Swaps in a minibinder for a Micromonospora BON domain-containing protein

Target, the BON domain-containing protein: MTYPWFFPHEFPSLFETRPTSEDARLACRLLDRMQRDPLLRHERICIEVQNRVVILDGVVSSAEVSAAAHDRAWSTPGVHDVNNRLRASAD

Starting binder: SALPPGGYFPIAWLRPDGSPRVVAAPRGSLTRAEFEAIYREIREVSPAMAERARARYRRDRREVREEARRRAQ

In silico complex, binder last:
Amino acid sequence: MTYPWFFPHEFPSLFETRPTSEDARLACRLLDRMQRDPLLRHERICIEVQNRVVILDGVVSSAEVSAAAHDRAWSTPGVHDVNNRLRASAD
Amino acid sequence: SALPPGGYFPIAWLRPDGSPRVVAAPRGSLTRAEFEAIYREIREVSPAMAERARARYRRDRREVREEARRRAQ
């Protein structure tokens, strides 16, 4: 049994193979949705998932970005709760 | 492949070029060098999350070592 994990640049294809645990799958689903959102795709956001609770942390460019990330997390299938710890660097 | 049950590092982030990264490794399976590389990347985004990851990494390694000792007897 091979366990997926990802280092930058060495294993981009393992991300596409998808982790099998439910929390890891949820993290991948949310990350993919954020990557596709023009408001979020260039923001520095870290995601942690435990027991279907999403924790968002990082410094983002605005409160609007923080709200958008929060909404994206809640709309992601499998999420039970969102703990938004994002801080806005401007205003 | 299926991951074993239990707590892994389902920590994910976007790199500056927009490429996604996810860490989902079996408990205690990361070497120190592997973890340190991951820690440096996470810390640039969320120092708090990096410290949580380090605490979990240390705890997981200790637990796996303790489990191995019990099984060796």

Every structure here, and every gain, loss or tie in binding, is a computational estimate rather than a measurement.

Step 1. G7E/P10N. Binder Gly7, in the N-terminal loop, has no steady contact; Pro10, in the first strand, rests on target Asp23 and Ala24 and makes a backbone hydrogen bond with Val49. With both swaps in place, predicted binding is stronger than for the start, and this becomes the reference. Asn10 keeps the proline's contacts and Glu7 adds none. The pose shifts: binder Arg56 hydrogen-bonds to target Gln50, while binder Leu30 and Glu34 leave target Trp5. Neither swap can be credited alone.

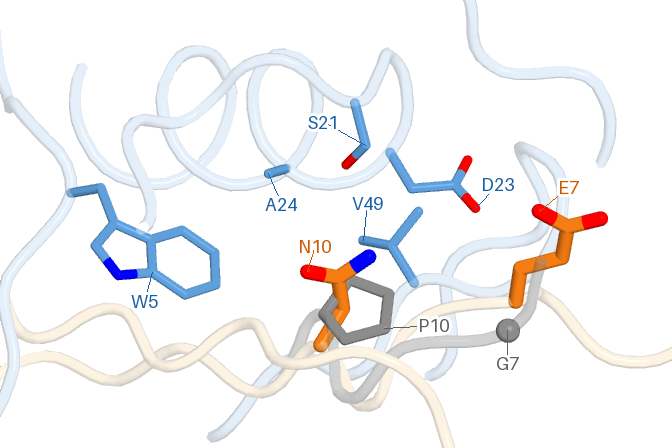
G7E/P10N near target Trp5, Asp23, Ala24 and Val49, with old side chains gray, new ones orange and target residues blue. The close-ups each come from a single predicted structure, whose polar contacts are dashed; the text counts only contacts that most of the models share.

Step 2. N10R/A12P. Binder Asn10 holds the contacts just described, and Ala12, further along the strand, pairs with the backbone of target Ile47. The pair appears severely detrimental to predicted binding. No reliable pose emerges. Proline has no amide hydrogen and probably disrupts strand pairing, though the arginine may contribute.

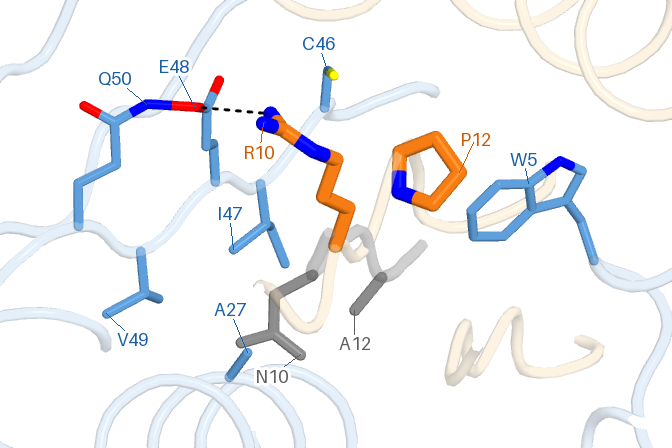
N10R/A12P with target Ala27 and Cys46 through Gln50.

Step 3. L3R. Binder Leu3, near the N-terminus, has no lasting contact. The sequence containing L3R is predicted to bind about as tightly as the reference, which stays. Arg3 reaches target Asn51. Backbone hydrogen bonds are traded, perhaps evenly: binder Leu14 gains one with target Ile45, and binder Asn10 loses its own with target Val49.

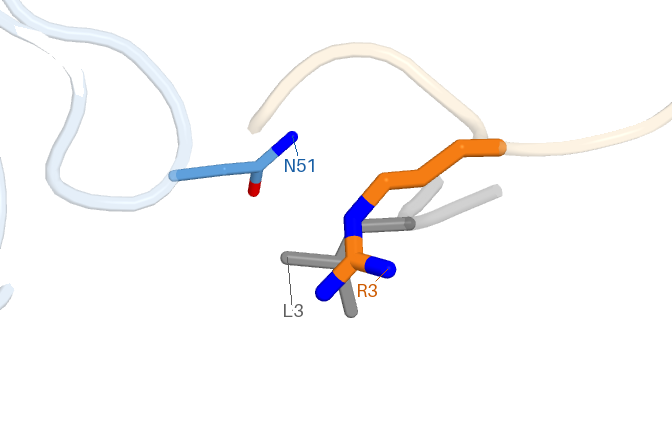
L3R beside target Asn51, with the old binder laid onto the new pose.

Step 4. A12M. Binder Ala12 contributes its backbone bond with target Ile47. The computed verdict on A12M is a loss. Methionine keeps that bond and lies against target Ala27, Leu31 and Ile47, and the bond from binder Leu14 to target Ile45 appears again. The added contacts do not help, possibly because a long side chain crowds this site.

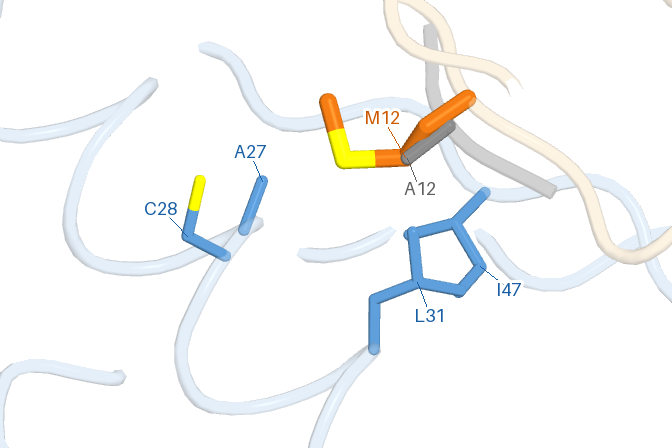
A12M among target Ala27, Cys28, Leu31 and Ile47.

Step 5. R21L/A33L. Binder Arg21, in the second strand, grazes target Phe6 and Leu31; Ala33, in the first helix, has no steady contact. With these swaps, modelled binding is about the same, and neither is kept. Leu21 only brushes target Leu31 and Leu33 finds no partner, so the added hydrophobic surface apparently has little to bury against.

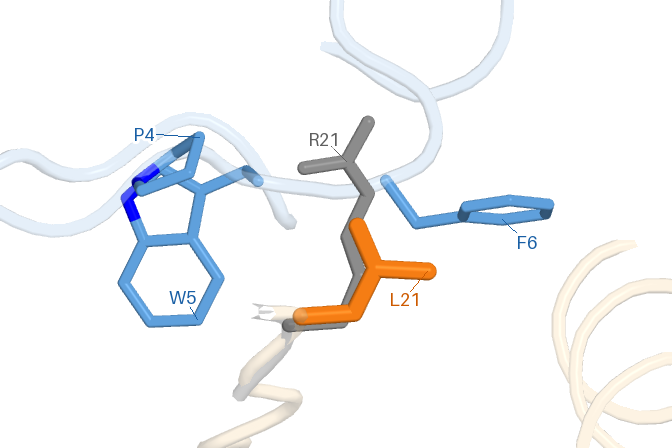
R21L near target Pro4, Trp5 and Phe6.

Step 6. A24S. Binder Ala24, in the second strand, lightly touches target Phe15 and Ala24. A24S appears inconsequential for predicted binding and is dropped. Serine skims target Trp5, Phe6 and Ala24, and binder Leu14 loses target Arg41. The position seems too peripheral for a hydroxyl to matter.

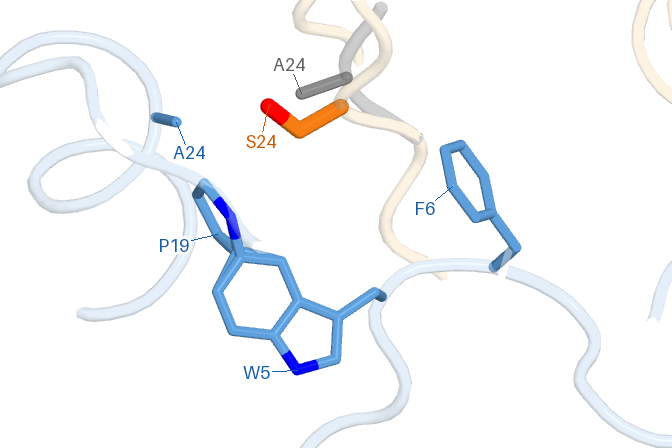
A24S with target Trp5, Phe6, Pro19 and Ala24.

Step 7. P20G. Binder Pro20, in the second strand, sits against target Leu31. The sequence containing P20G is predicted to bind much more tightly and becomes the reference. Glycine only grazes target Trp5, Leu31 and Gln35, but the first strand gains: binder Tyr8 hydrogen-bonds to target Thr20, binder Ala12 meets target Ile47, and binder Leu14 pairs with target Ile45. Removing the rigid ring may let both strands settle. The Ile45 bond alone is an unlikely explanation, since it also forms in steps 3 and 4.

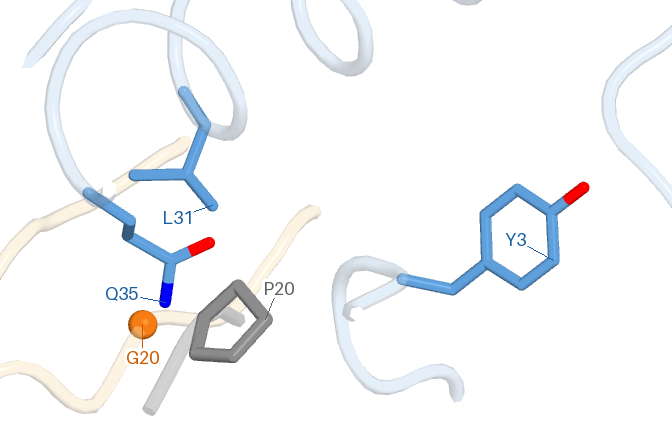
P20G with target Tyr3, Leu31 and Gln35.

Step 8. P16Q. Binder Pro16, in the turn between the strands, hydrogen-bonds through its backbone to target His42 and leans on Arg44. The computed verdict is a gain, and P16Q joins the reference. Glutamine keeps both contacts, but the pose shifts and the binder's N-terminal loop docks: Leu3 on target Ala24, Gly6 backbone to backbone with target Ser21, and Glu7 on target Arg18. Binder Tyr8 loses its hydrogen bond to target Thr20, and binder Asn10 loses target Asp23 and its backbone pairing with Val49. A more flexible turn may permit this rearrangement.

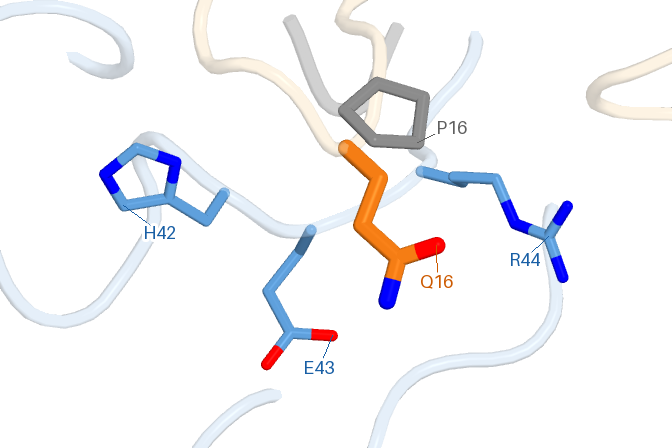
P16Q beside target His42, Glu43 and Arg44.

Step 9. Y8D/R27A. Binder Tyr8 pairs with the backbone of target Pro19 and covers Thr20, Ser21 and Ala24; binder Arg27, in a loop, lies against target Arg18 despite their like charges. With both swaps in place, predicted binding is weaker. Neither new residue holds a contact. The pose shifts and the N-terminal loop lets go, although binder Asn10 bonds to the backbones of target Ala24 and Val49. Losing the aromatic ring is a plausible cause, but the swaps are not separated here.

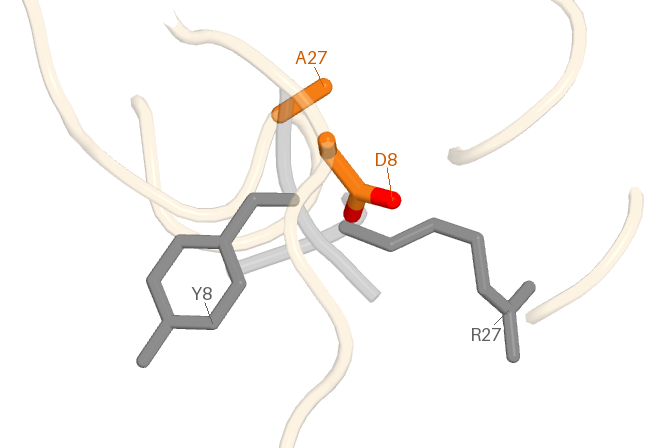
Y8D/R27A, with the old binder laid onto the new pose and no target residue close enough to draw.

Step 10. S1D. Binder Ser1 just brushes target Arg25. S1D appears detrimental to modelled binding. Aspartate forms no salt bridge with that arginine, nor any steady contact. In the shifted pose, binder Asn10 gains target Asp23 and binder Ile11 gains target Glu48, but the loop contacts from step 8 disappear, which may account for the loss.

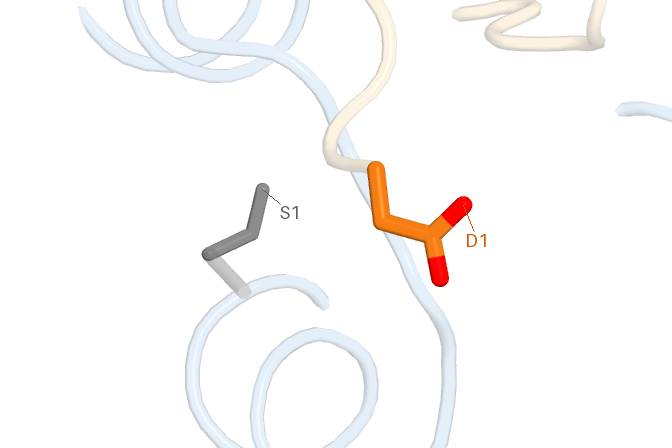
S1D, with the old binder laid onto the new pose and no target residue within drawing range.

Step 11. G18D/R21I. In the second strand, binder Gly18 hydrogen-bonds through its backbone to target Gln35, and binder Arg21 grazes target Leu31. This sequence is predicted to bind far more loosely. Asp18 keeps the bond and adds a salt bridge with target Arg41 and a hydrogen bond to His42; Ile21 still only grazes. The pose shifts, and the N-terminal loop trades its contacts for target Asn51 and Val53. Glycine may suit the backbone just after the turn, but neither swap is isolated.

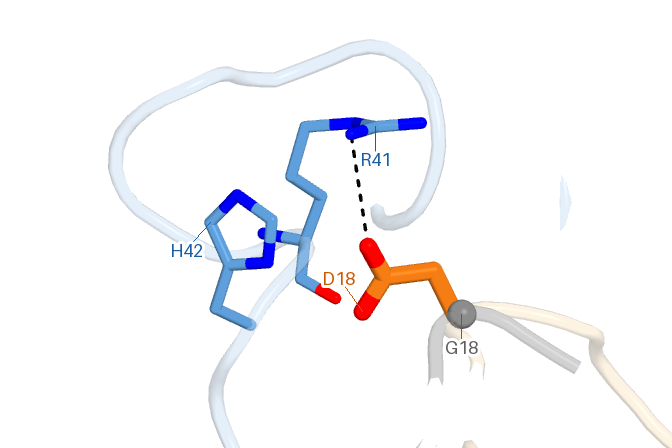
G18D with target Arg41 and His42, the old binder laid onto the new pose.

Step 12. G6S. Binder Gly6 pairs with the backbone of target Ser21. The computed verdict on G6S is a loss. Serine lacks that bond and only skims target Asp23 and Gln50. As the pose shifts, binder Leu3 and Glu7 lose their holds, and binder Tyr8 its pairing with target Pro19. The docked loop probably needs glycine's conformational freedom.

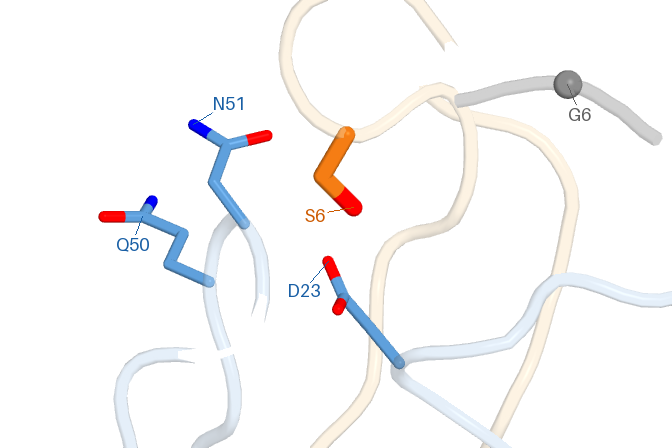
G6S near target Asp23, Gln50 and Asn51, with the old binder laid onto the new pose.

Step 13. I11L/L14V. In the first strand, binder Ile11 touches target Cys46, while binder Leu14 nestles among target Leu31, Gln35, Arg41 and Glu43 and pairs with Ile45. With these swaps, predicted binding is weaker. Leu11 adds target Glu48, but Val14 keeps only Glu43 and the pairing. Binder Val22 gains target Leu31, and binder Gly18 loses its bond to target Gln35. Valine looks too short for the pocket, though Leu11 may share the blame.

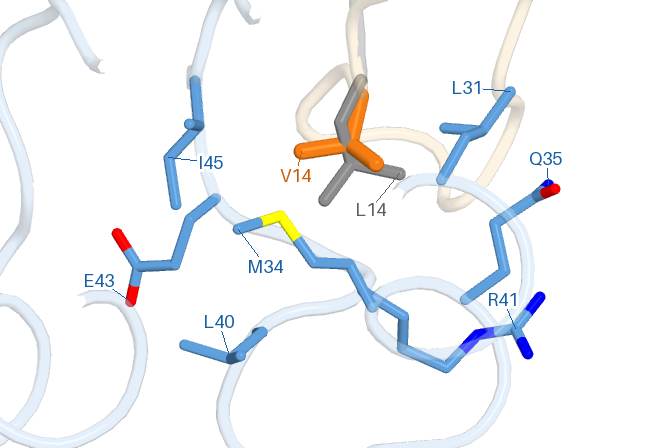
L14V amid target Leu31, Met34, Gln35, Arg41, Glu43 and Ile45.

Step 14. V45L. Binder Val45, in the first helix, covers target Arg44, Ile45 and Cys46. V45L appears inconsequential for predicted binding and is not kept. Leucine retains only Arg44. Binder Ile42 picks up target Cys46 and binder Gly18 bonds to target Arg41, while binder Leu14 loses target Glu43 and binder Met49 loses target Ile47. These changes seem to cancel.

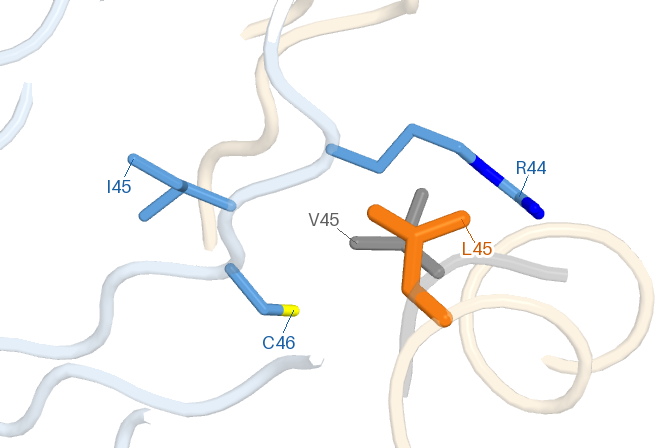
V45L against target Arg44, Ile45 and Cys46.

Step 15. S46K. Binder Ser46, between the helices, sits against target Asp57 and hydrogen-bonds to it. The sequence containing S46K is predicted to bind much more loosely. The model finds no convincing pose. Lysine complements the aspartate's charge, but is probably too long for a spot that serine fits closely.

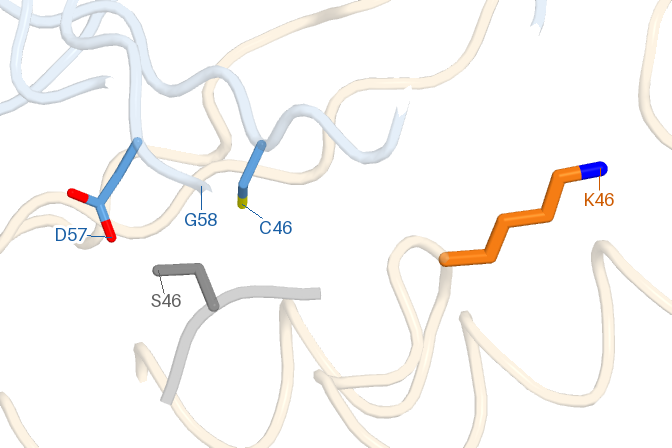
S46K with target Cys46, Asp57 and Gly58, the variant laid onto the earlier design's pose.

Step 16. R56M. Binder Arg56, in the second helix, has no steady contact in the reference. The computed verdict is a loss. Methionine touches target Glu48, as does binder Ile11, and binder Val22 and Val23 reach target Trp5 and Phe7, respectively. However, the pose shifts and the N-terminal loop contacts go. Removing a positive charge near that glutamate may also cost something.

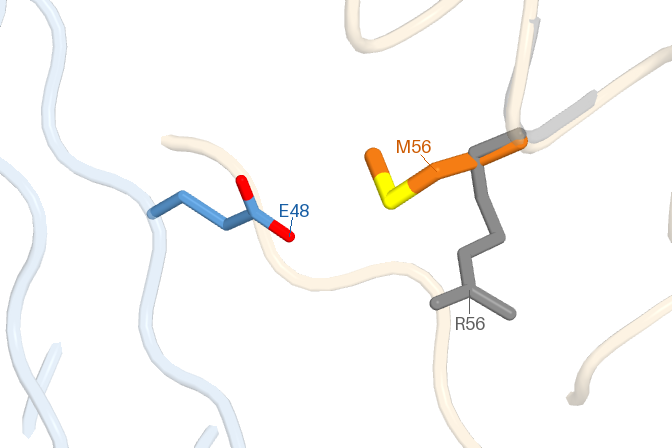
R56M beside target Glu48, with the old binder laid onto the new pose.

Step 17. R27Q. Binder Arg27 lies against the like-charged target Arg18. With R27Q in place, predicted binding is weaker. Glutamine makes no steady contact, and in the shifted pose the loop's earlier contacts go, with binder Leu3 moving to target Thr20. Arginine packing may outweigh the repulsion, which would also fit step 9.

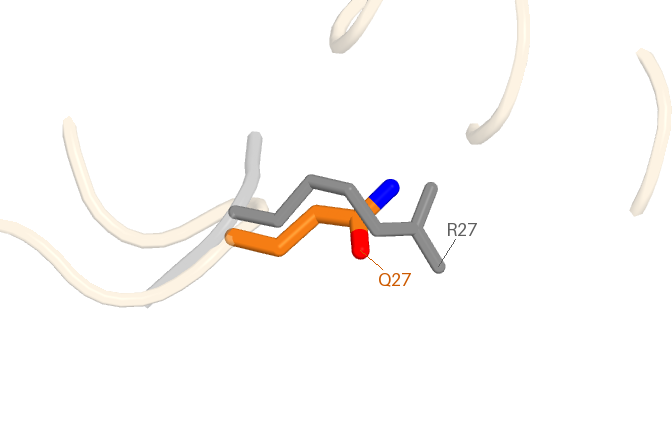
R27Q, with the old binder laid onto the new pose and no target residue near enough to show.

The best design is the reference from step 8, carrying G7E/P10N/P16Q/P20G. It has a confidently modelled interface and is predicted to bind far better than the start.

Final binder: SALPPGEYFNIAWLRQDGSGRVVAAPRGSLTRAEFEAIYREIREVSPAMAERARARYRRDRREVREEARRRAQ

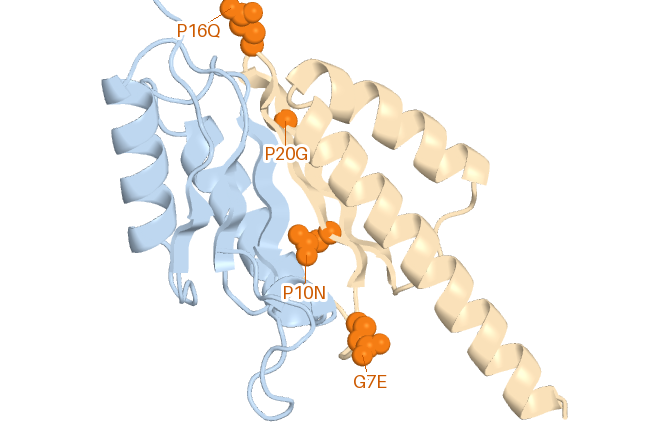
The final complex, target pale blue and binder pale orange, with side chains that differ from the start as orange spheres.

The predictions favor a binder strand that pairs with target Ile45 and Ile47, with a small Ala12 and a Leu14 long enough to reach target Leu31, Gln35 and Arg41. Binder Ile11, Trp13, Val45 and Met49 supply hydrophobic cover around target Cys46, with leucine tolerated at 45. A small, polar binder Ser46 meets target Asp57, and binder Arg52 and Glu63 form salt bridges with target Glu48 and Arg18, respectively.

They also favor glycine at binder position 20 and glutamine at 16 over proline, and a docked N-terminal loop, with Gly6 and the aromatic Tyr8 along target Pro19 to Ser21. Every variant that loses the loop contacts of step 8 fares worse, so binder Ser1, Gly18, Arg27 and Arg56 are best left alone too. Avoid bulk or proline at binder position 12, a shorter side chain at 14 and a long one at 46, and do not assume that an added contact or salt bridge will improve predicted binding.